Side-chain replacements in a nanobody against FliT

The helices of the flagellar protein FliT, from Betaproteobacteria, set leucines and methionines beside charged side chains. A binder at this site must contend with both oily surface and groups that normally face water. Every structure and outcome here is a computed prediction, plausible but untested by experiment.

Target sequence: MNPLSLYESMNALSAQMVEAATACDWDRLTLLEKDCAGLVGMLDARDEPTLLTDAERTRKADLIRRILADDAEVRRHAEPWMAQVKLFLGGGARERTVRRAYGAHSGQ

Starting nanobody: QLQLVESGGGLVQAGGSMRLSCAASGSITDKVMGWHRQAPGKQRELVAAIGIYVIIYDDSVKGRFTISRDNTKNTVYLQMNSLKVEDTAVYYCARIDIDGGGKTYWGQGTQVTVSS

Predicted structure:
Amino acid sequence: MNPLSLYESMNALSAQMVEAATACDWDRLTLLEKDCAGLVGMLDARDEPTLLTDAERTRKADLIRRILADDAEVRRHAEPWMAQVKLFLGGGARERTVRRAYGAHSGQ
Amino acid sequence: QLQLVESGGGLVQAGGSMRLSCAASGSITDKVMGWHRQAPGKQRELVAAIGIYVIIYDDSVKGRFTISRDNTKNTVYLQMNSLKVEDTAVYYCARIDIDGGGKTYWGQGTQVTVSS
Repeated sequence: MNPLSLYESMNALSAQMVEAATACDWDRLTLLEKDCAGLVGMLDARDEPTLLTDAERTRKADLIRRILADDAEVRRHAEPWMAQVKLFLGGGARERTVRRAYGAHSGQ
Repeated sequence: QLQLVESGGGLVQAGGSMRLSCAASGSITDKVMGWHRQAPGKQRELVAAIGIYVIIYDDSVKGRFTISRDNTKNTVYLQMNSLKVEDTAVYYCARIDIDGGGKTYWGQGTQVTVSS
């Protein structure tokens, strides 16, 4: 497999992840992350030795920069949501009620 | 244990078509599935992969091969058109379990032979 095809596909996925995070579509974001991880897992590291021209190396570096920028943008959207979920679950009466129901009788 | 069983291989003339199938013993719904091939004397190489939102092809098969999936039958397909002698190889189905530490499951392979 030409490694540029991998990076192009990963950049297309990372752009979709930004769209999902911006729209607060966390289920879609999770599935996109699975696709990216699975795609990397499908590739054999030995396919990497294909020699790249100078233009191809420049393109690869540009794709990596875009993917990292997209990852940062996704994190910017996801962190406030994660913080809100933790506050809602971590300090609320609802969490204390759930803990009482499930935690108070361990070993019973 | 997950099993992947390939079928549909055989002998075909150059320019012909062939469809491979890979039946999985478990759900493939949220998995990335792929087809790899290994020609005599060469390394195993990825031919195509399909996820939920992504499909990729090796440049040598782009426009000629189509990967697809039927999640209700737990089956992945590889439609191969305009076959060339260079496509002769053993074709393997693969599944990646990200939730299982990234383990790859392989089928036993099916021989595809393209004669000129």

Numbering is sequential along each chain, not by antibody convention. All replacements are in the nanobody, whose binding loops are CDR1 to CDR3. Each mutant is compared with the reference, the best design so far.

Problem. Ile52 in CDR2 touches target Leu31 and hydrogen-bonds through its backbone to target Asp35; Ile98 in CDR3 covers target Ala37 and Gly38. Evaluate Ile52→Thr with Ile98→Val: better binder, worse binder, or equivalent?

Solution. A better predicted binder, and the new reference. Thr52 keeps both interactions, Val98 touches only target Ala37, and binder Asp30 settles against target Lys34. Neither replacement can be credited alone.

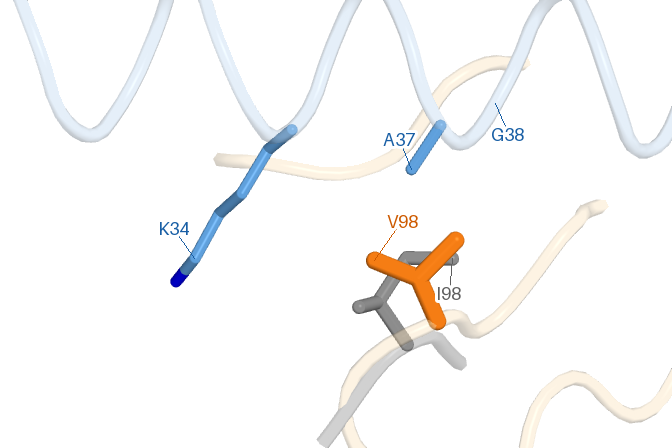
Ile98→Val beside target Lys34, Ala37 and Gly38, with the old side chain gray, the new orange and target residues blue. Dashes in these pictures mark polar contacts in a single prediction; the text counts only contacts that most of the models share.

Problem. Val54 in CDR2 rests against target Leu13, Asp35 and Leu39. Rate Val54→Thr: helps, hurts, or neutral?

Solution. It is predicted to hurt. Threonine adds a hydrogen bond to target Asp35 but leaves both leucines, suggesting that nonpolar contact matters more here.

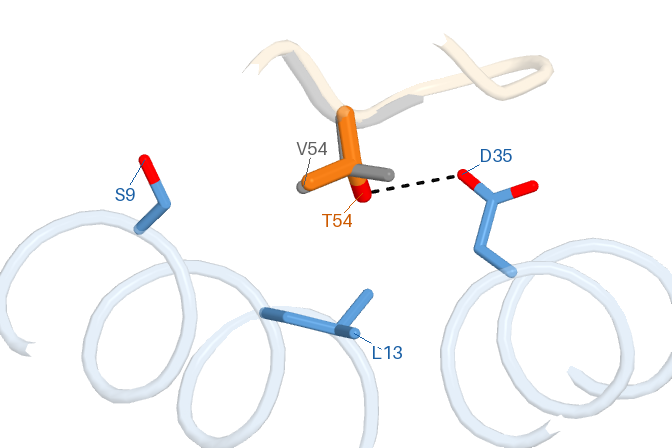
Val54→Thr near target Leu13 and Asp35, with the old binder overlaid on the new pose.

Problem. Gly51 in CDR2 grazes target Asp35. Does Gly51→His render the binder less effective?

Solution. Yes, far less, by prediction. No reliable bound arrangement emerges, probably because the ring lacks room.

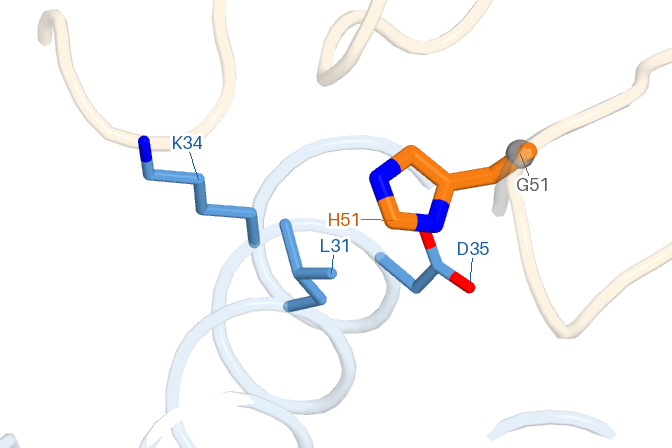
Gly51→His overlaid on the earlier pose, near target Leu31, Lys34 and Asp35.

Problem. Tyr57 in CDR2 only brushes target Met1. Evaluate Tyr57→Leu: better, worse, or equivalent?

Solution. Predicted binding is better, and Leu57 joins the reference. It too hardly meets the target, while binder Ile56 shifts from target Leu6 to Ser9. These contacts do not clearly explain the gain.

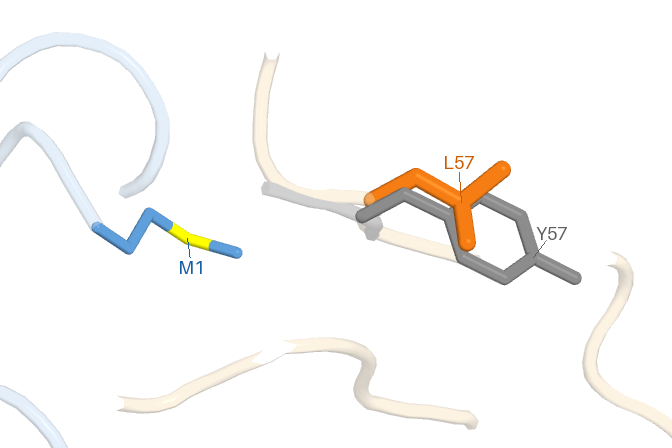
Tyr57→Leu beside target Met1.

Problem. Tyr53 in CDR2 lies across target Arg28, Leu31 and Leu32, its backbone bonded to target Asp35. Rate Tyr53→Leu: helps, hurts, or neutral?

Solution. It hurts modelled binding. Leucine retains everything except the contact with target Arg28, which probably needs the ring's reach.

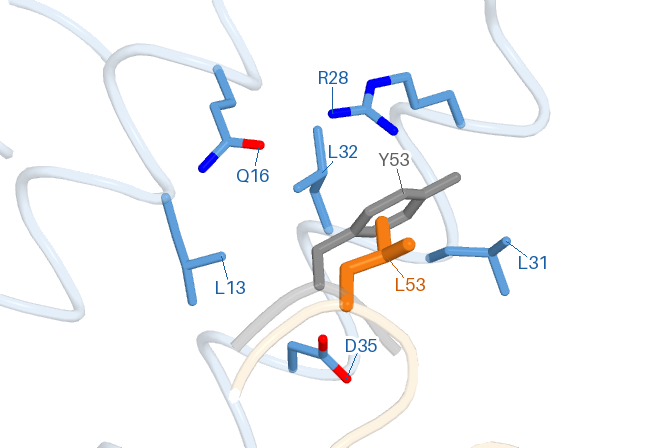
Tyr53→Leu among target Arg28, Leu31, Leu32 and Asp35.

Problem. Thr52 touches target Leu31 and makes a backbone hydrogen bond to target Asp35. Does Thr52→Asn make the binder less effective?

Solution. No; predicted binding is about equal, and Thr52 stays. Asparagine adds packing and a hydrogen bond with target Asp35, but binder Val54 loses its backbone bond there, perhaps cancelling the gain.

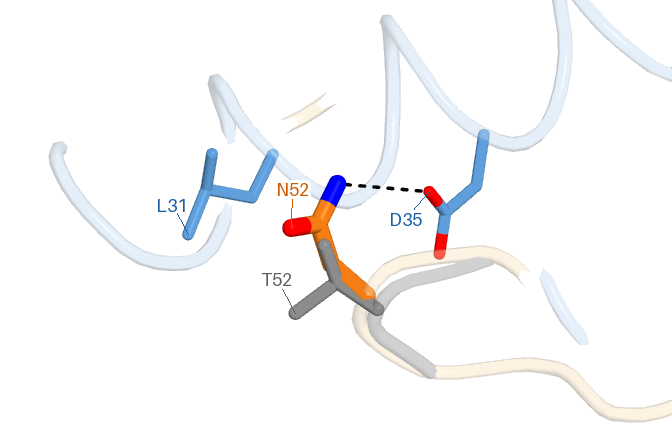
Thr52→Asn beside target Leu31 and Asp35.

Problem. Tyr53 spans target Arg28, Leu31 and Leu32; Ile56 in CDR2 meets target Met1, Ser9 and Leu39. Evaluate Tyr53→Val with Ile56→Gln: better, worse, or equivalent?

Solution. A worse predicted binder. Val53 touches target Leu13 and Leu32, abandoning Arg28 and Leu31. Gln56 meets target Met1, Ser5 and Leu6 and hydrogen-bonds to Ser9, but leaves Leu39. Either loss of packing could be responsible.

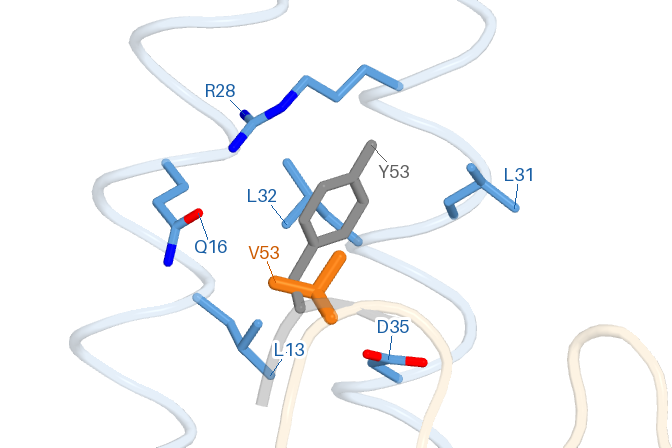
Tyr53→Val among target Leu13, Arg28, Leu31 and Leu32.

Problem. Thr52 and Tyr53 share target Leu31, and the tyrosine also reaches target Arg28 and Leu32. Rate Thr52→Val with Tyr53→Lys: helps, hurts, or neutral?

Solution. The pair hurts predicted binding greatly, leaving no trustworthy placement. Lysine may be repelled by target Arg28, though its effect is not isolated.

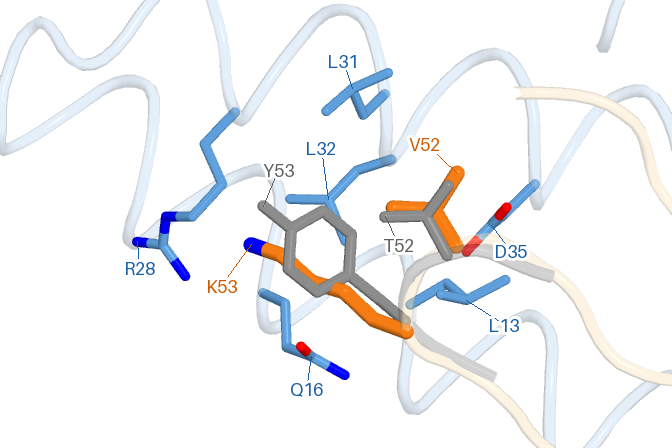
Tyr53→Lys and Thr52→Val overlaid on the earlier pose, near target Arg28, Leu31 and Leu32.

Problem. Tyr53 contacts the target's positively charged Arg28, along with Leu31 and Leu32. Does Tyr53→Glu render the binder less effective?

Solution. Yes, far less in the model, which cannot place it with confidence. Any attraction to the arginine is probably outweighed by losing the ring and burying a charge among leucines, near target Asp35.

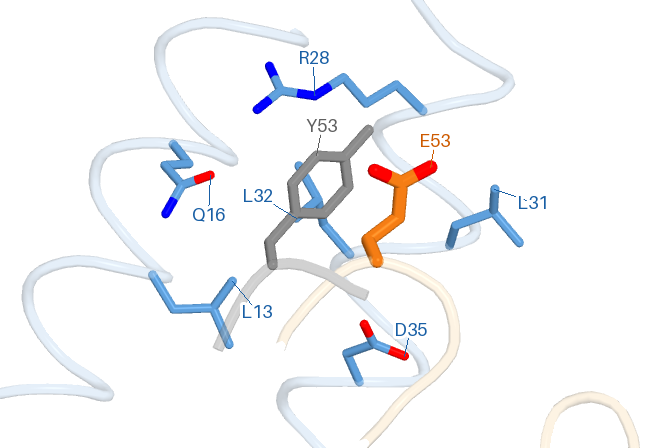
Tyr53→Glu among target Arg28, Leu31, Leu32 and Asp35.

Problem. Ile56 sits against target Met1, Ser9 and Leu39. Evaluate Ile56→Leu: better, worse, or equivalent?

Solution. Computed binding is worse. Leucine trades target Ser9 for Ser5, and binder Asp30 loses its packing against target Lys34. New contacts also form elsewhere, so the cause is unclear.

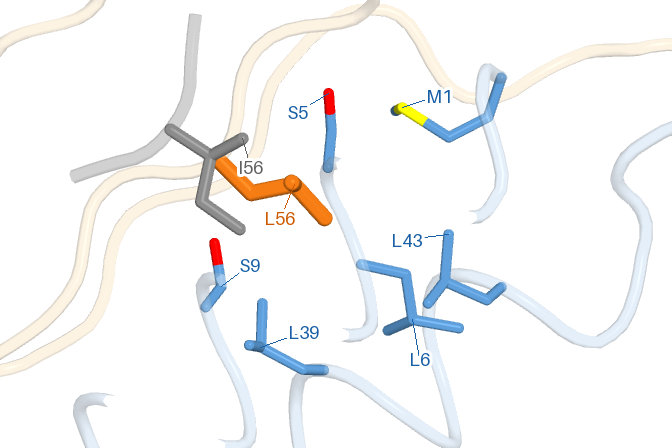
Ile56→Leu near target Met1, Ser5, Ser9 and Leu39.

Problem. Gly102 in CDR3 has no lasting contact with the target. Rate Gly102→Ile: helps, hurts, or neutral?

Solution. It is predicted to help, and Ile102 enters the reference. It reaches target Val40, and this added hydrophobic contact likely outweighs binder Val54 losing its backbone bond to target Asp35.

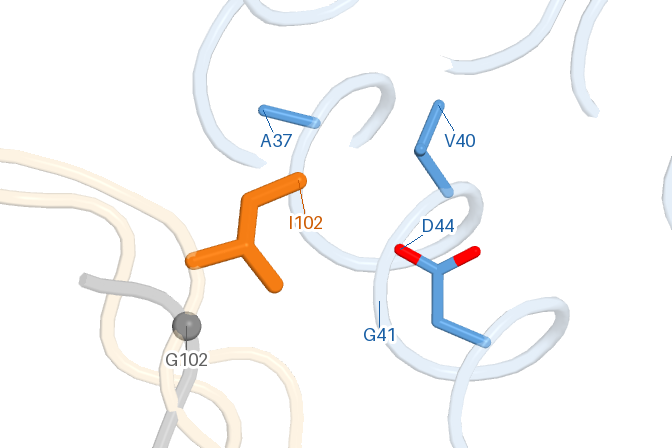
Gly102→Ile near target Ala37, Val40, Gly41 and Asp44.

Problem. Val32 in CDR1 covers target Asp35, Gly38 and Met42; Val54 meets target Leu13, Asp35 and Leu39. Does Val32→Gly with Val54→Trp make the binder less effective?

Solution. Yes, predicted binding is far weaker. Gly32 merely skims target Met42, and binder Thr52 leaves target Leu31, although Trp54 keeps valine's partners and hydrogen-bonds to target Asp35. A cavity, a crowding ring or both may be responsible.

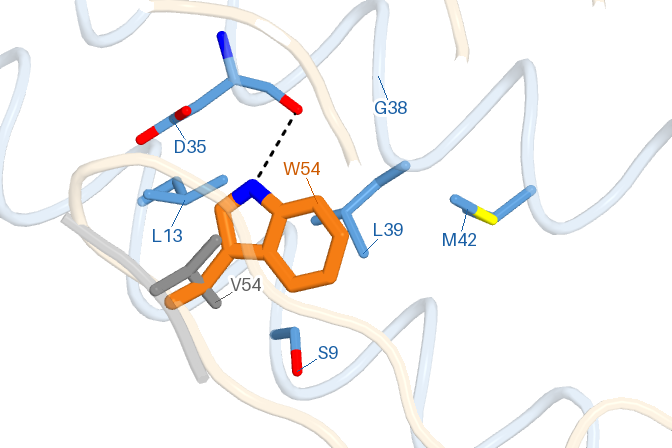
Val54→Trp among target Leu13, Asp35, Leu39 and Met42.

Problem. With Ile102 now in the binder, Ile56 still touches target Met1, Ser9 and Leu39. Evaluate Ile56→Leu here: better, worse, or equivalent?

Solution. Roughly equivalent in predicted binding, so Ile56 stays. Leucine meets target Met1, Ser5 and Leu6, with other contacts undisturbed. Its cost may depend on the surrounding design.

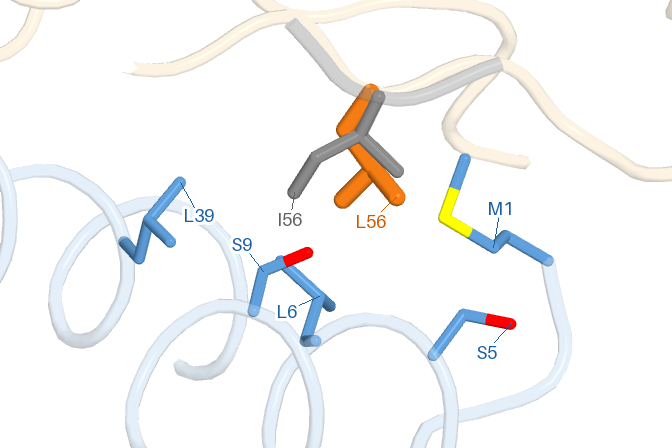
Ile56→Leu near target Met1, Ser5, Leu6, Ser9 and Leu39.

Problem. Gly51 scarcely reaches target Asp35, while Tyr53 covers target Arg28, Leu31 and Leu32. Rate Gly51→Arg with Tyr53→Gln: helps, hurts, or neutral?

Solution. It hurts predicted binding severely, and no dependable complex results. Crowding at the glycine's position and loss of the ring would both fit earlier mutants, but cannot be separated here.

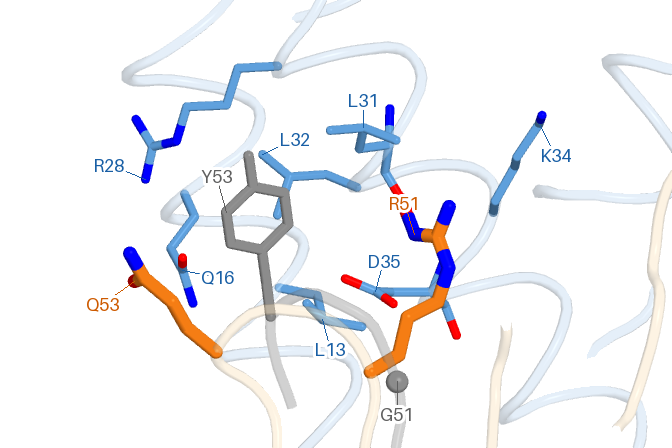
Tyr53→Gln and Gly51→Arg near target Arg28, Leu31, Lys34 and Asp35.

Problem. Ile96 in CDR3 lies over target Gly38, Gly41 and Met42. Does Ile96→Ala render the binder less effective?

Solution. Yes, it is expected to bind less well. Alanine reaches only target Gly38, and binder Trp106 loses target Ala45. The target's glycines probably leave a hollow that a methyl group cannot fill. Binder Arg44 also approaches target Arg46, a possible repulsion.

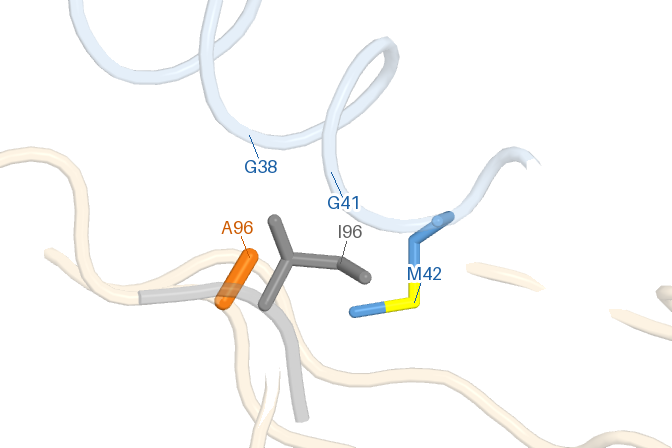
Ile96→Ala beside target Gly38, Gly41 and Met42.

Problem. Thr52 leans on target Leu31, and Tyr53 on target Arg28, Leu31 and Leu32. Evaluate Thr52→Glu with Tyr53→Trp: better, worse, or equivalent?

Solution. A worse predicted binder. Trp53 preserves tyrosine's contacts, whereas Glu52 keeps its backbone bond but leaves target Leu31. An acid near target Asp35 is a plausible cause, though tryptophan's bulk may contribute.

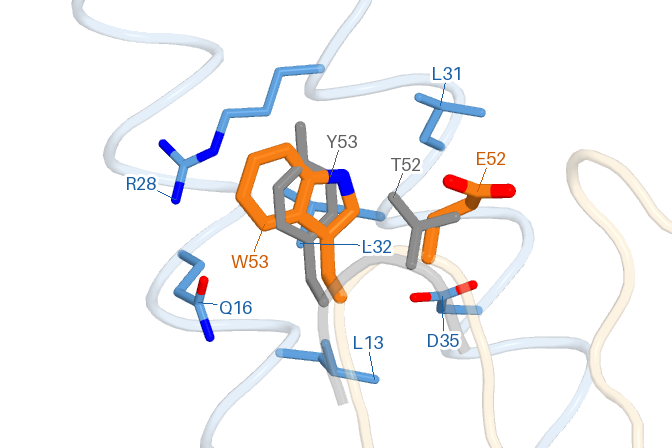
Tyr53→Trp and Thr52→Glu among target Arg28, Leu31, Leu32 and Asp35.

The best design carries Ile52→Thr, Tyr57→Leu, Ile98→Val and Gly102→Ile. It is predicted to bind far better than the start, with a confidently modelled interface.

Final sequence: QLQLVESGGGLVQAGGSMRLSCAASGSITDKVMGWHRQAPGKQRELVAAIGTYVIILDDSVKGRFTISRDNTKNTVYLQMNSLKVEDTAVYYCARIDVDGGIKTYWGQGTQVTVSS

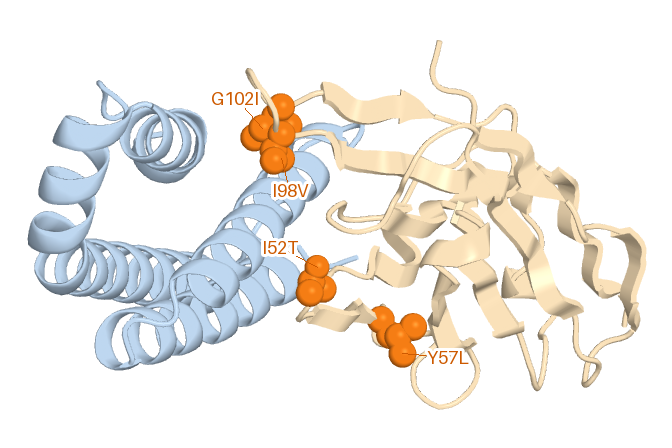
The final complex, with the target pale blue, the binder pale orange and side chains that differ from the start as orange spheres.

The predictions favor a largely nonpolar binding face, with the backbone of binder residues 52 and 53 hydrogen-bonded to target Asp35. In CDR2 they favor glycine at 51, a small neutral residue such as threonine or asparagine at 52, tyrosine at 53, valine at 54, isoleucine at 56 and leucine at 57. Binder Val32, Ile96, Val98 and Ile102 supply aliphatic cover for the target helix from Asp35 to Met42. At the margins, binder Asp30 and framework Arg44 form salt bridges with target Lys34 and Asp47, respectively.

On the binder, the predictions disfavor bulk at 51, charged or smaller aliphatic side chains at 53, and trimming 96 to alanine. They also argue against giving up nonpolar packing at 54 for an extra hydrogen bond.